# Reading the interface between a minibinder and phasin

The binder covers a mostly helical stretch of a Hyphomicrobiales phasin, where leucines, alanines and aromatic rings mix with a few polar side chains. The 85-residue minibinder meets this surface with helices 1, 3 and 4.

Target: MPQSFDDFGKYGREFTDTGLKSFASLSTGAQTIAVEAGEYMKKSLEAGAVVVEKLLSAQSFENALDIQADYARQSYQGFVAEATKLGELYAELASDIYKPFESTVAKAS

Starting binder: SLDEIEEIIKKQLEVVKKAREEGKSADEILDLLKEVIKGSPPGPMFVLFNLTIEYLVKKFDMDPYDVFERSLRTQLDVVKELKSQ

The predicted pose of the binder on its target:
Amino acid sequence: MPQSFDDFGKYGREFTDTGLKSFASLSTGAQTIAVEAGEYMKKSLEAGAVVVEKLLSAQSFENALDIQADYARQSYQGFVAEATKLGELYAELASDIYKPFESTVAKAS
Amino acid sequence: SLDEIEEIIKKQLEVVKKAREEGKSADEILDLLKEVIKGSPPGPMFVLFNLTIEYLVKKFDMDPYDVFERSLRTQLDVVKELKSQ
Repeated sequence: MPQSFDDFGKYGREFTDTGLKSFASLSTGAQTIAVEAGEYMKKSLEAGAVVVEKLLSAQSFENALDIQADYARQSYQGFVAEATKLGELYAELASDIYKPFESTVAKAS
Repeated sequence: SLDEIEEIIKKQLEVVKKAREEGKSADEILDLLKEVIKGSPPGPMFVLFNLTIEYLVKKFDMDPYDVFERSLRTQLDVVKELKSQ
């Protein structure tokens, strides 16, 4: 049944192409998220090292509290900003995953 | 979110308050504070904060309970300040 095999081949290629587009989008989106998370972790470690250096030099407990307050302000604002940015990146990734599969799901129905 | 951070800090303050009433040592309090942040989303940030508190407890000749409370109060005041903006 050459036409039957050709039909299976076309269906298989369409399903594979849909999966490859989702994988490519997921891979691109995953790379973006990994780069963003890595940059945040790098910045966080650098900020932590600065705080440690300042605390080692602190001459009074009140000065140490001021150092902790500055670090807390930067850290809490940075965490909220990063969580927001990662949430946006995850939403974009989820959208890209669904787009390639919409045509395939509709045909299977 | 700032609410999640605030709740963690409040839990840490309650742990210190109870530990003082029970007469627990500074080392025991540090272990209890570690458990509060375990598995929380901002946990790595709080790990560094707890290490800075531990350093201050050891560096300054002060009542450890005062060091814990004042450091955590400072963190709480900051998050409340940011929430009011």

All structures are computed, as is every verdict on whether binding rises, falls or holds. Each mutant is built on the template, meaning the best design so far. Residues belong to the binder unless labelled as the target's.

## The patch around target Phe61

L48A/L56Y/M62A/R70N alters Leu48, which lies against target Gly48 and Tyr71, and three residues that touch target Phe61. Incorporating it is predicted to reduce affinity sharply. No reliable pose emerges, perhaps because so much of the packing around that ring changes at once.

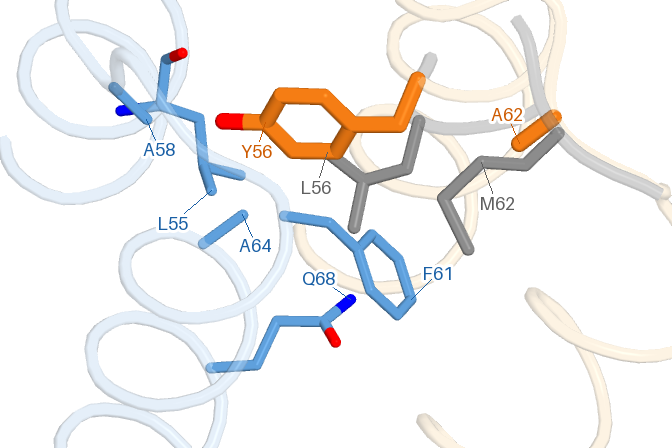
L56Y and M62A laid onto the template's pose near target Leu55, Phe61 and Ala64, with old side chains gray, new ones orange and target residues blue. Dashes in these pictures mark polar contacts in a single prediction; the discussion ignores those that don't recur across predictions.

In I5V/K59R/R70Y/S71I, Ile5 starts on target Tyr76, Lys59 hydrogen-bonds to the backbone of target Leu55, Leu56 and Ala58, Arg70 pairs with target Glu62, and Ser71 bonds to target Gln68. Against the template, predicted binding is weaker. Arg59 keeps only the bond to target Ala58, while Tyr70 and Ile71 merely pack, so lost polar contacts are a plausible cost.

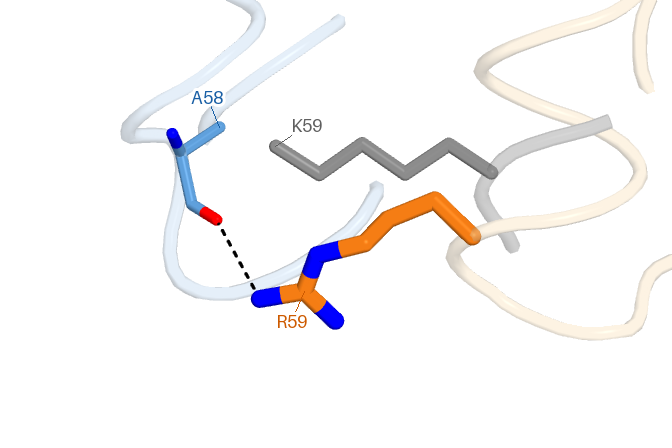
K59R beside target Ala58, with the old binder laid onto the new pose.

L2P/I53G/R70K/L82I changes Arg70 along with Leu2 (on target Val80), Ile53 (grazing target Gln68) and Leu82 (on target Arg73, Tyr76 and Gln77). Modelled recognition is far poorer than the template's. Lys70 keeps the charge but misses the salt bridge, and Pro2 and Ile82 touch only target Tyr76. Glycine may also destabilize helix 3.

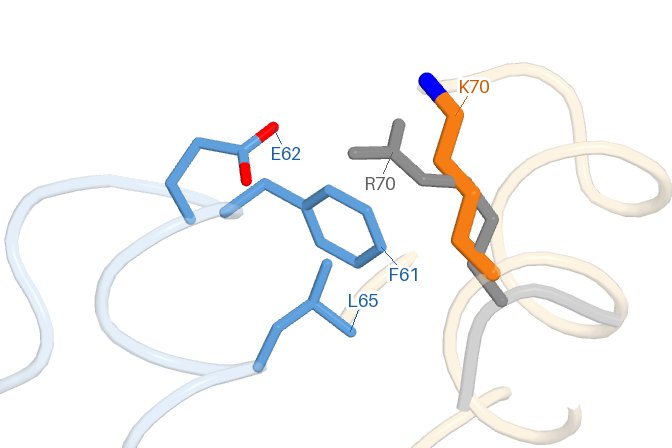
R70K with target Phe61, Glu62 and Leu65.

P42A/M45V/F60L/E81G replaces Pro42 (on target Phe79), Met45 (on target Ser75 and Tyr76), Phe60 (on target Ser60 and Phe61) and Glu81 (paired with target Arg73). This mutant is expected to lose much affinity. Ala42 and Gly81 make no lasting contact, and Leu60 retains only target Phe61. The smaller side chains probably leave too little surface engaged.

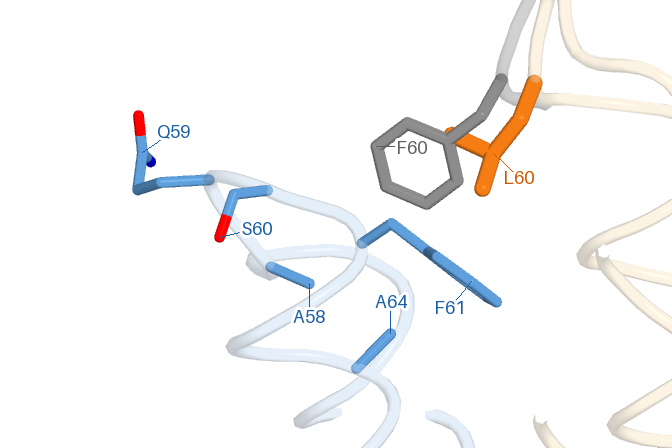
F60L beside target residues Ala58 to Phe61 and Ala64.

G39D/M45P/L48N/R70M changes the noncontacting loop residue Gly39, plus Met45, Leu48 and Arg70 at their contacts described above. Of the two designs, the template is the better predicted binder by far. Asn48 disengages, Met70 packs without a salt bridge, and Pro45 holds only target Ser75, possibly distorting helix 3.

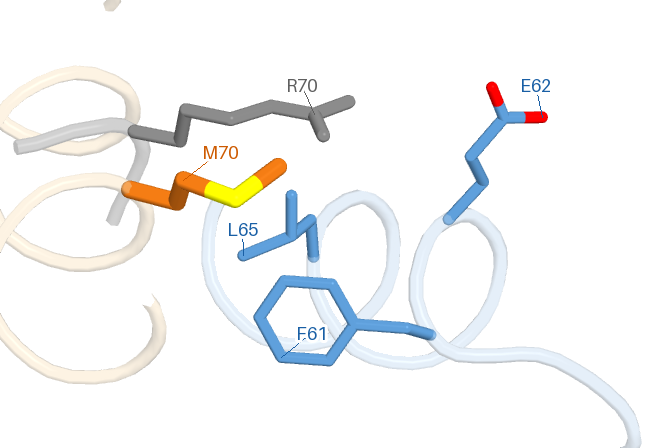
R70M with target Phe61, Glu62 and Leu65.

F49W/F60W/R70E/Q85R enlarges Phe49 (on target Tyr71, Ala72 and Tyr76) and Phe60, reverses Arg70's charge, and replaces Gln85, which brushes target Gln77. With these in place, the binder is predicted to underperform the template. Trp49 bonds to target Ser75 and Trp60 spreads further, but Leu56 leaves target Phe61 and Ala64. Glu70 may also repel target Glu62.

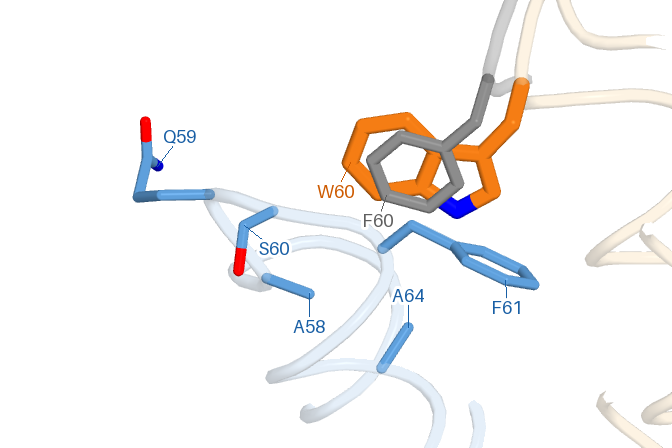
F60W beside target residues Ala58 to Phe61 and Ala64.

## Along the binder's third helix

P42M/E54R swaps Pro42, resting on target Phe79, and Glu54, which has no stable partner on the target. Incorporating the pair is predicted to boost affinity, and this becomes the template. Met42 touches both target Tyr76 and Phe79, and Pro41 also reaches the latter. A long, flexible hydrophobe plausibly suits these rings, though Arg54, still out of contact, could contribute indirectly.

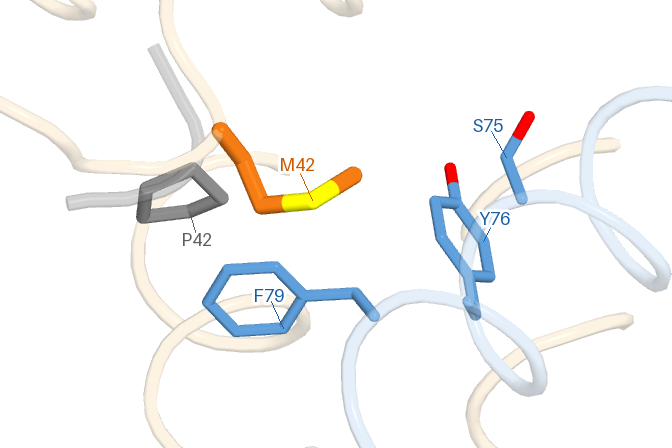
P42M with target Ser75, Tyr76 and Phe79.

V47I/L48T/Y55L/Q75A changes noncontacting Val47, Leu48 (on target Gly48 and Tyr71), Tyr55 (on target Leu56) and Gln75 (bonded to target Tyr76). Against the template, computed binding is stronger, so all four carry forward. Thr48 keeps target Tyr71, Leu55 touches target Leu55 and Leu56, and the binder's Leu56 adds target Leu55 and Gln68. Closer leucine packing may outweigh the bond Ala75 gives up, but no mutation is isolated.

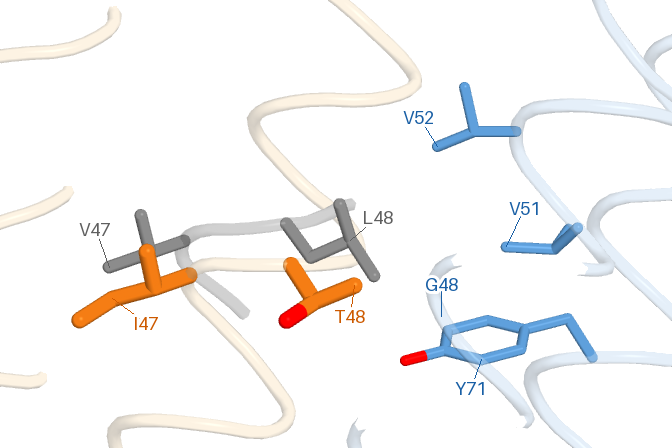
L48T and V47I near target Gly48, Val51, Val52 and Tyr71.

F49N/T52N/S71Y/T74W replaces Phe49 (now on target Gln68 and Tyr71), Thr52 and Ser71 (both bonded to target Gln68), and Thr74 (on target Ala69). Predicted recognition is much poorer than the template's. Both asparagines bond to target Gln68, but Leu56 and Arg70 lose target Phe61. The bulky Tyr71 and Trp74 may push the helices out of position.

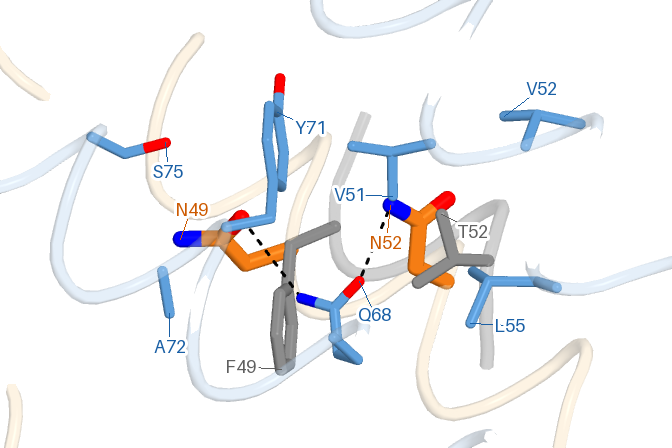
T52N and F49N near target Leu55, Gln68, Tyr71 and Ala72.

## Helix 1 and the middle of the interface

I5F/I9F/L56K/F60K exchanges two isoleucines on target Tyr76 and two hydrophobes on target Phe61. The mutant is expected to lose a great deal of affinity. The model cannot place it convincingly, and crowding at one end or charge at the other could be responsible.

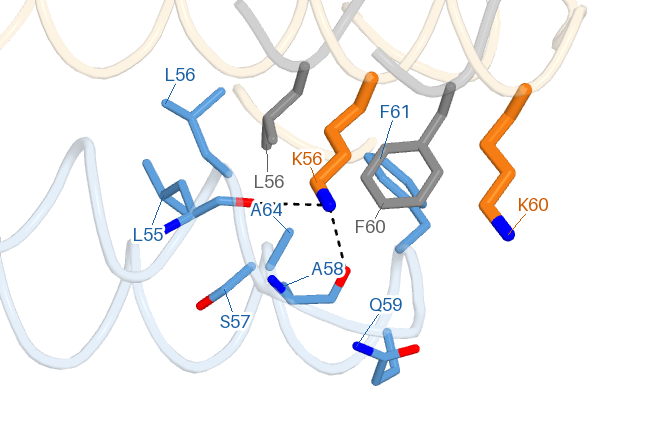
L56K and F60K near target Leu55, Ala58, Phe61 and Ala64.

I5E/R70Q changes Ile5, on target Tyr76, and Arg70, on target Phe61 and Glu62. Of the two designs, the predicted better binder is the template. Glu5 still meets the tyrosine, and Gln70 packs on target Phe61 and Leu65 without a salt bridge. Either the missing ion pair or a carboxylate against a ring could explain the drop.

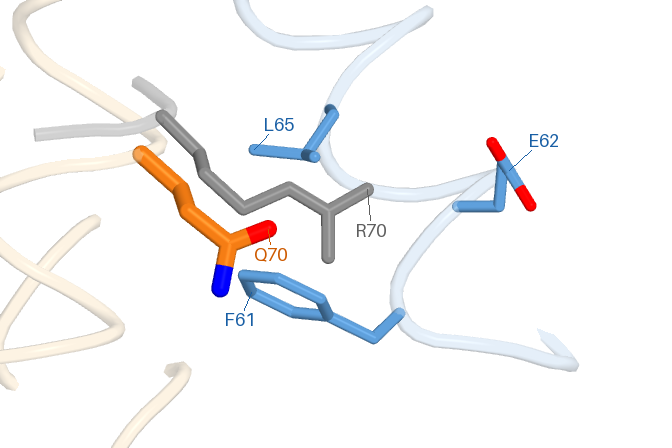
R70Q with target Phe61, Glu62 and Leu65.

T52Y/V78L enlarges Thr52 (on target Leu55 and Gln68) and Val78 (among target Ala69, Ala72, Arg73 and Tyr76). With both in place, the binder falls far below the template in the predictions. No dependable pose is found, suggesting that at least one site lacks spare room.

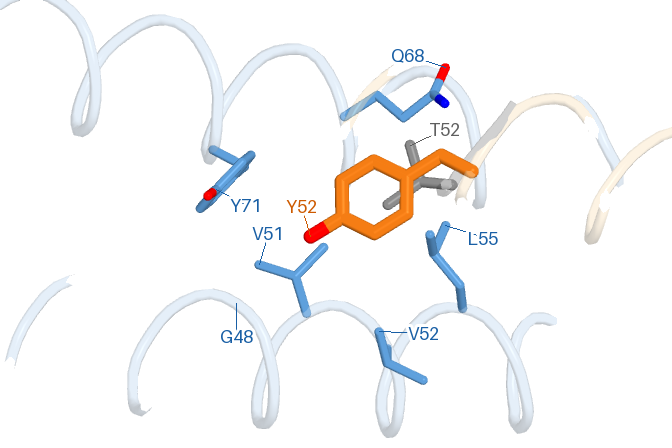
T52Y near target Val51, Leu55, Gln68 and Tyr71.

## Around target Gln68 and the polar rim

F49Y/E81Q adds a hydroxyl to Phe49, on target Gln68 and Tyr71, and neutralizes Glu81, the partner of target Arg73. Incorporating it should leave predicted affinity about the same, and the template stays. Tyr49 keeps both contacts and Gln81 hydrogen-bonds to the arginine, so the charge seems dispensable.

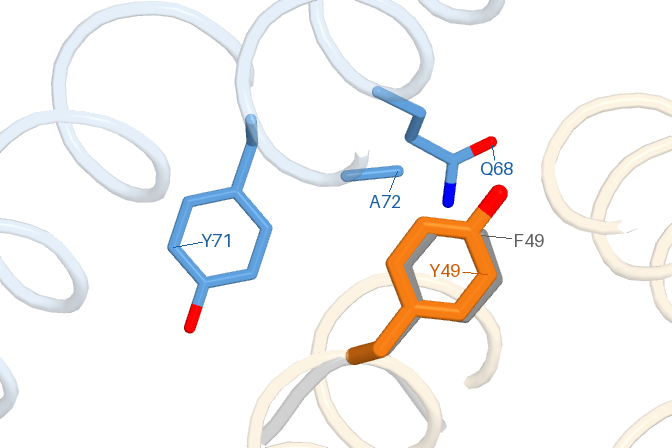
F49Y with target Gln68, Tyr71 and Ala72.

I9L/R70Q changes Ile9, on target Tyr76, and again removes Arg70's salt bridge. Against the template, predicted binding is roughly equivalent, and neither mutation is kept. Leu9 holds the tyrosine and Gln70 packs as it did earlier. This points to I5E as the likelier liability in I5E/R70Q, and suggests the salt bridge is optional.

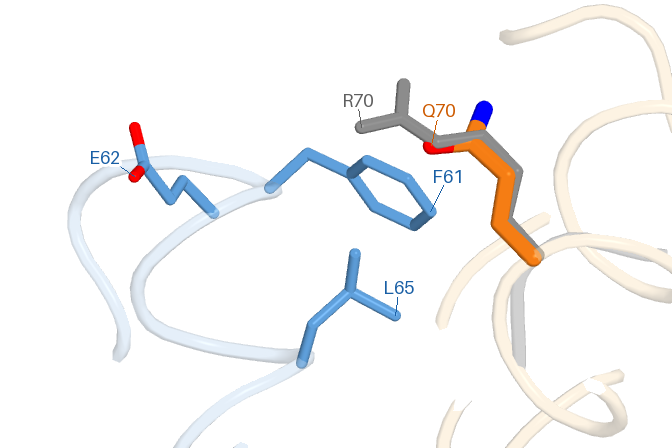
R70Q beside target Phe61, Glu62 and Leu65.

K38G/I53A/L56W/R70E changes noncontacting Lys38, marginal Ile53, Leu56 (on target Leu55, Phe61, Ala64 and Gln68) and Arg70. Modelled recognition is far poorer than the template's. Trp56 loses target Gln68 and Thr48 leaves target Tyr71. The large ring may shift helix 3, while Glu70 again brings like charges together.

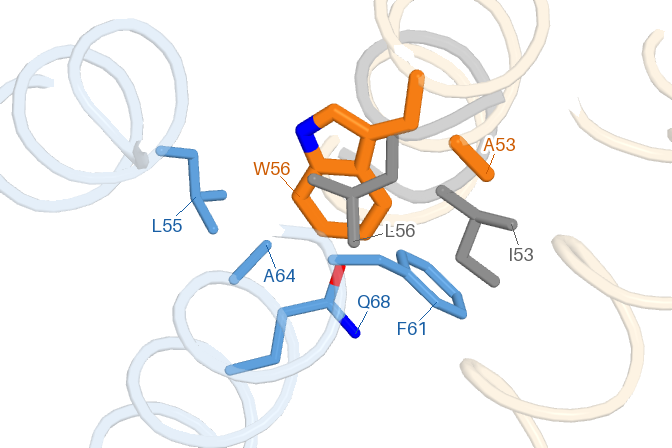
L56W and I53A near target Leu55, Phe61, Ala64 and Gln68.

S71Y/E81Q replaces Ser71, bonded to target Gln68, and Glu81, paired with target Arg73. This mutant is predicted to lose substantial affinity. The binder's Tyr71 packs on the glutamine without bonding, Phe49 loses both partners, and Met42 leaves target Phe79. Since E81Q is tolerated alongside F49Y, the oversized tyrosine is the likely cause.

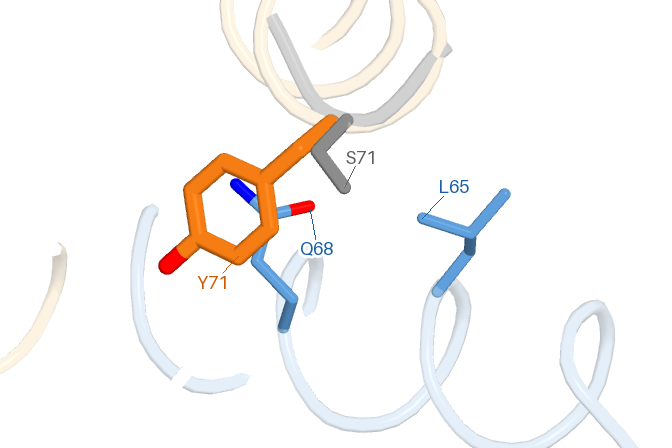
S71Y near target Leu65 and Gln68, with the old binder laid onto the new pose.

L2V/L56E changes Leu2, on target Val80, and Leu56, between target Leu55, Phe61, Ala64 and Gln68. Neither mutant nor template is clearly the better predicted binder, so the template stands. Val2 adds target Tyr76 and Phe79. Glu56 loses target Leu55 but keeps the other three and hydrogen-bonds to the glutamine, which may offset the cost of its charge.

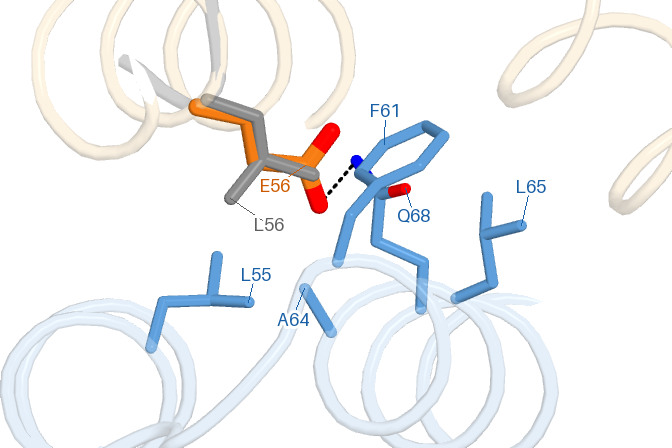
L56E with target Leu55, Phe61, Ala64, Leu65 and Gln68.

## What this phasin surface wants

The best design carries P42M/V47I/L48T/E54R/Y55L/Q75A. It has a confidently modelled interface and is predicted to bind far better than the starting binder.

Final binder: SLDEIEEIIKKQLEVVKKAREEGKSADEILDLLKEVIKGSPMGPMFITFNLTIRLLVKKFDMDPYDVFERSLRTALDVVKELKSQ

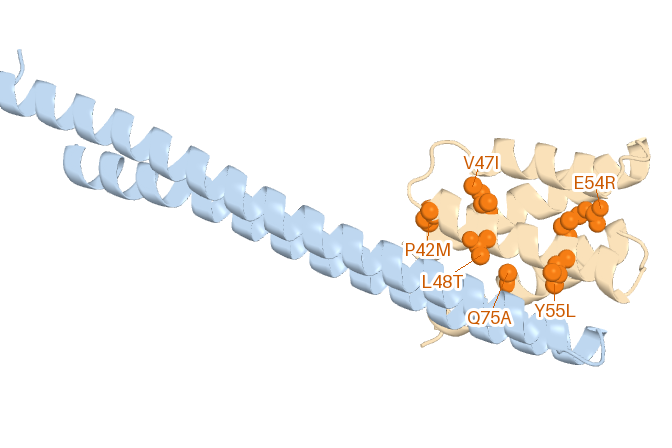
The final complex, with the target pale blue, the binder pale orange and side chains changed from the start shown as orange spheres.

The predictions favor hydrophobic cover at both ends of the site. Binder Ile5, Ile9, Met42, Met45, Val78 and Leu82 gather around target Tyr76 and Phe79. At the other end, binder Leu55, Leu56 and Phe60 cover the target's leucines and Phe61, with Lys59 bonding to nearby backbone. Between them, the models favor phenylalanine or tyrosine at binder position 49, and small hydroxyl side chains at 52 and 71 for target Gln68.

The salt bridges look negotiable, since glutamine is tolerated at binder positions 70 and 81, as is glutamate at 56 alongside L2V. The clearest thing to avoid is bulk at position 71. Large rings at 52 or 56 and acids at 5 or 70 also appear only in mutants predicted to bind worse, though always with other mutations.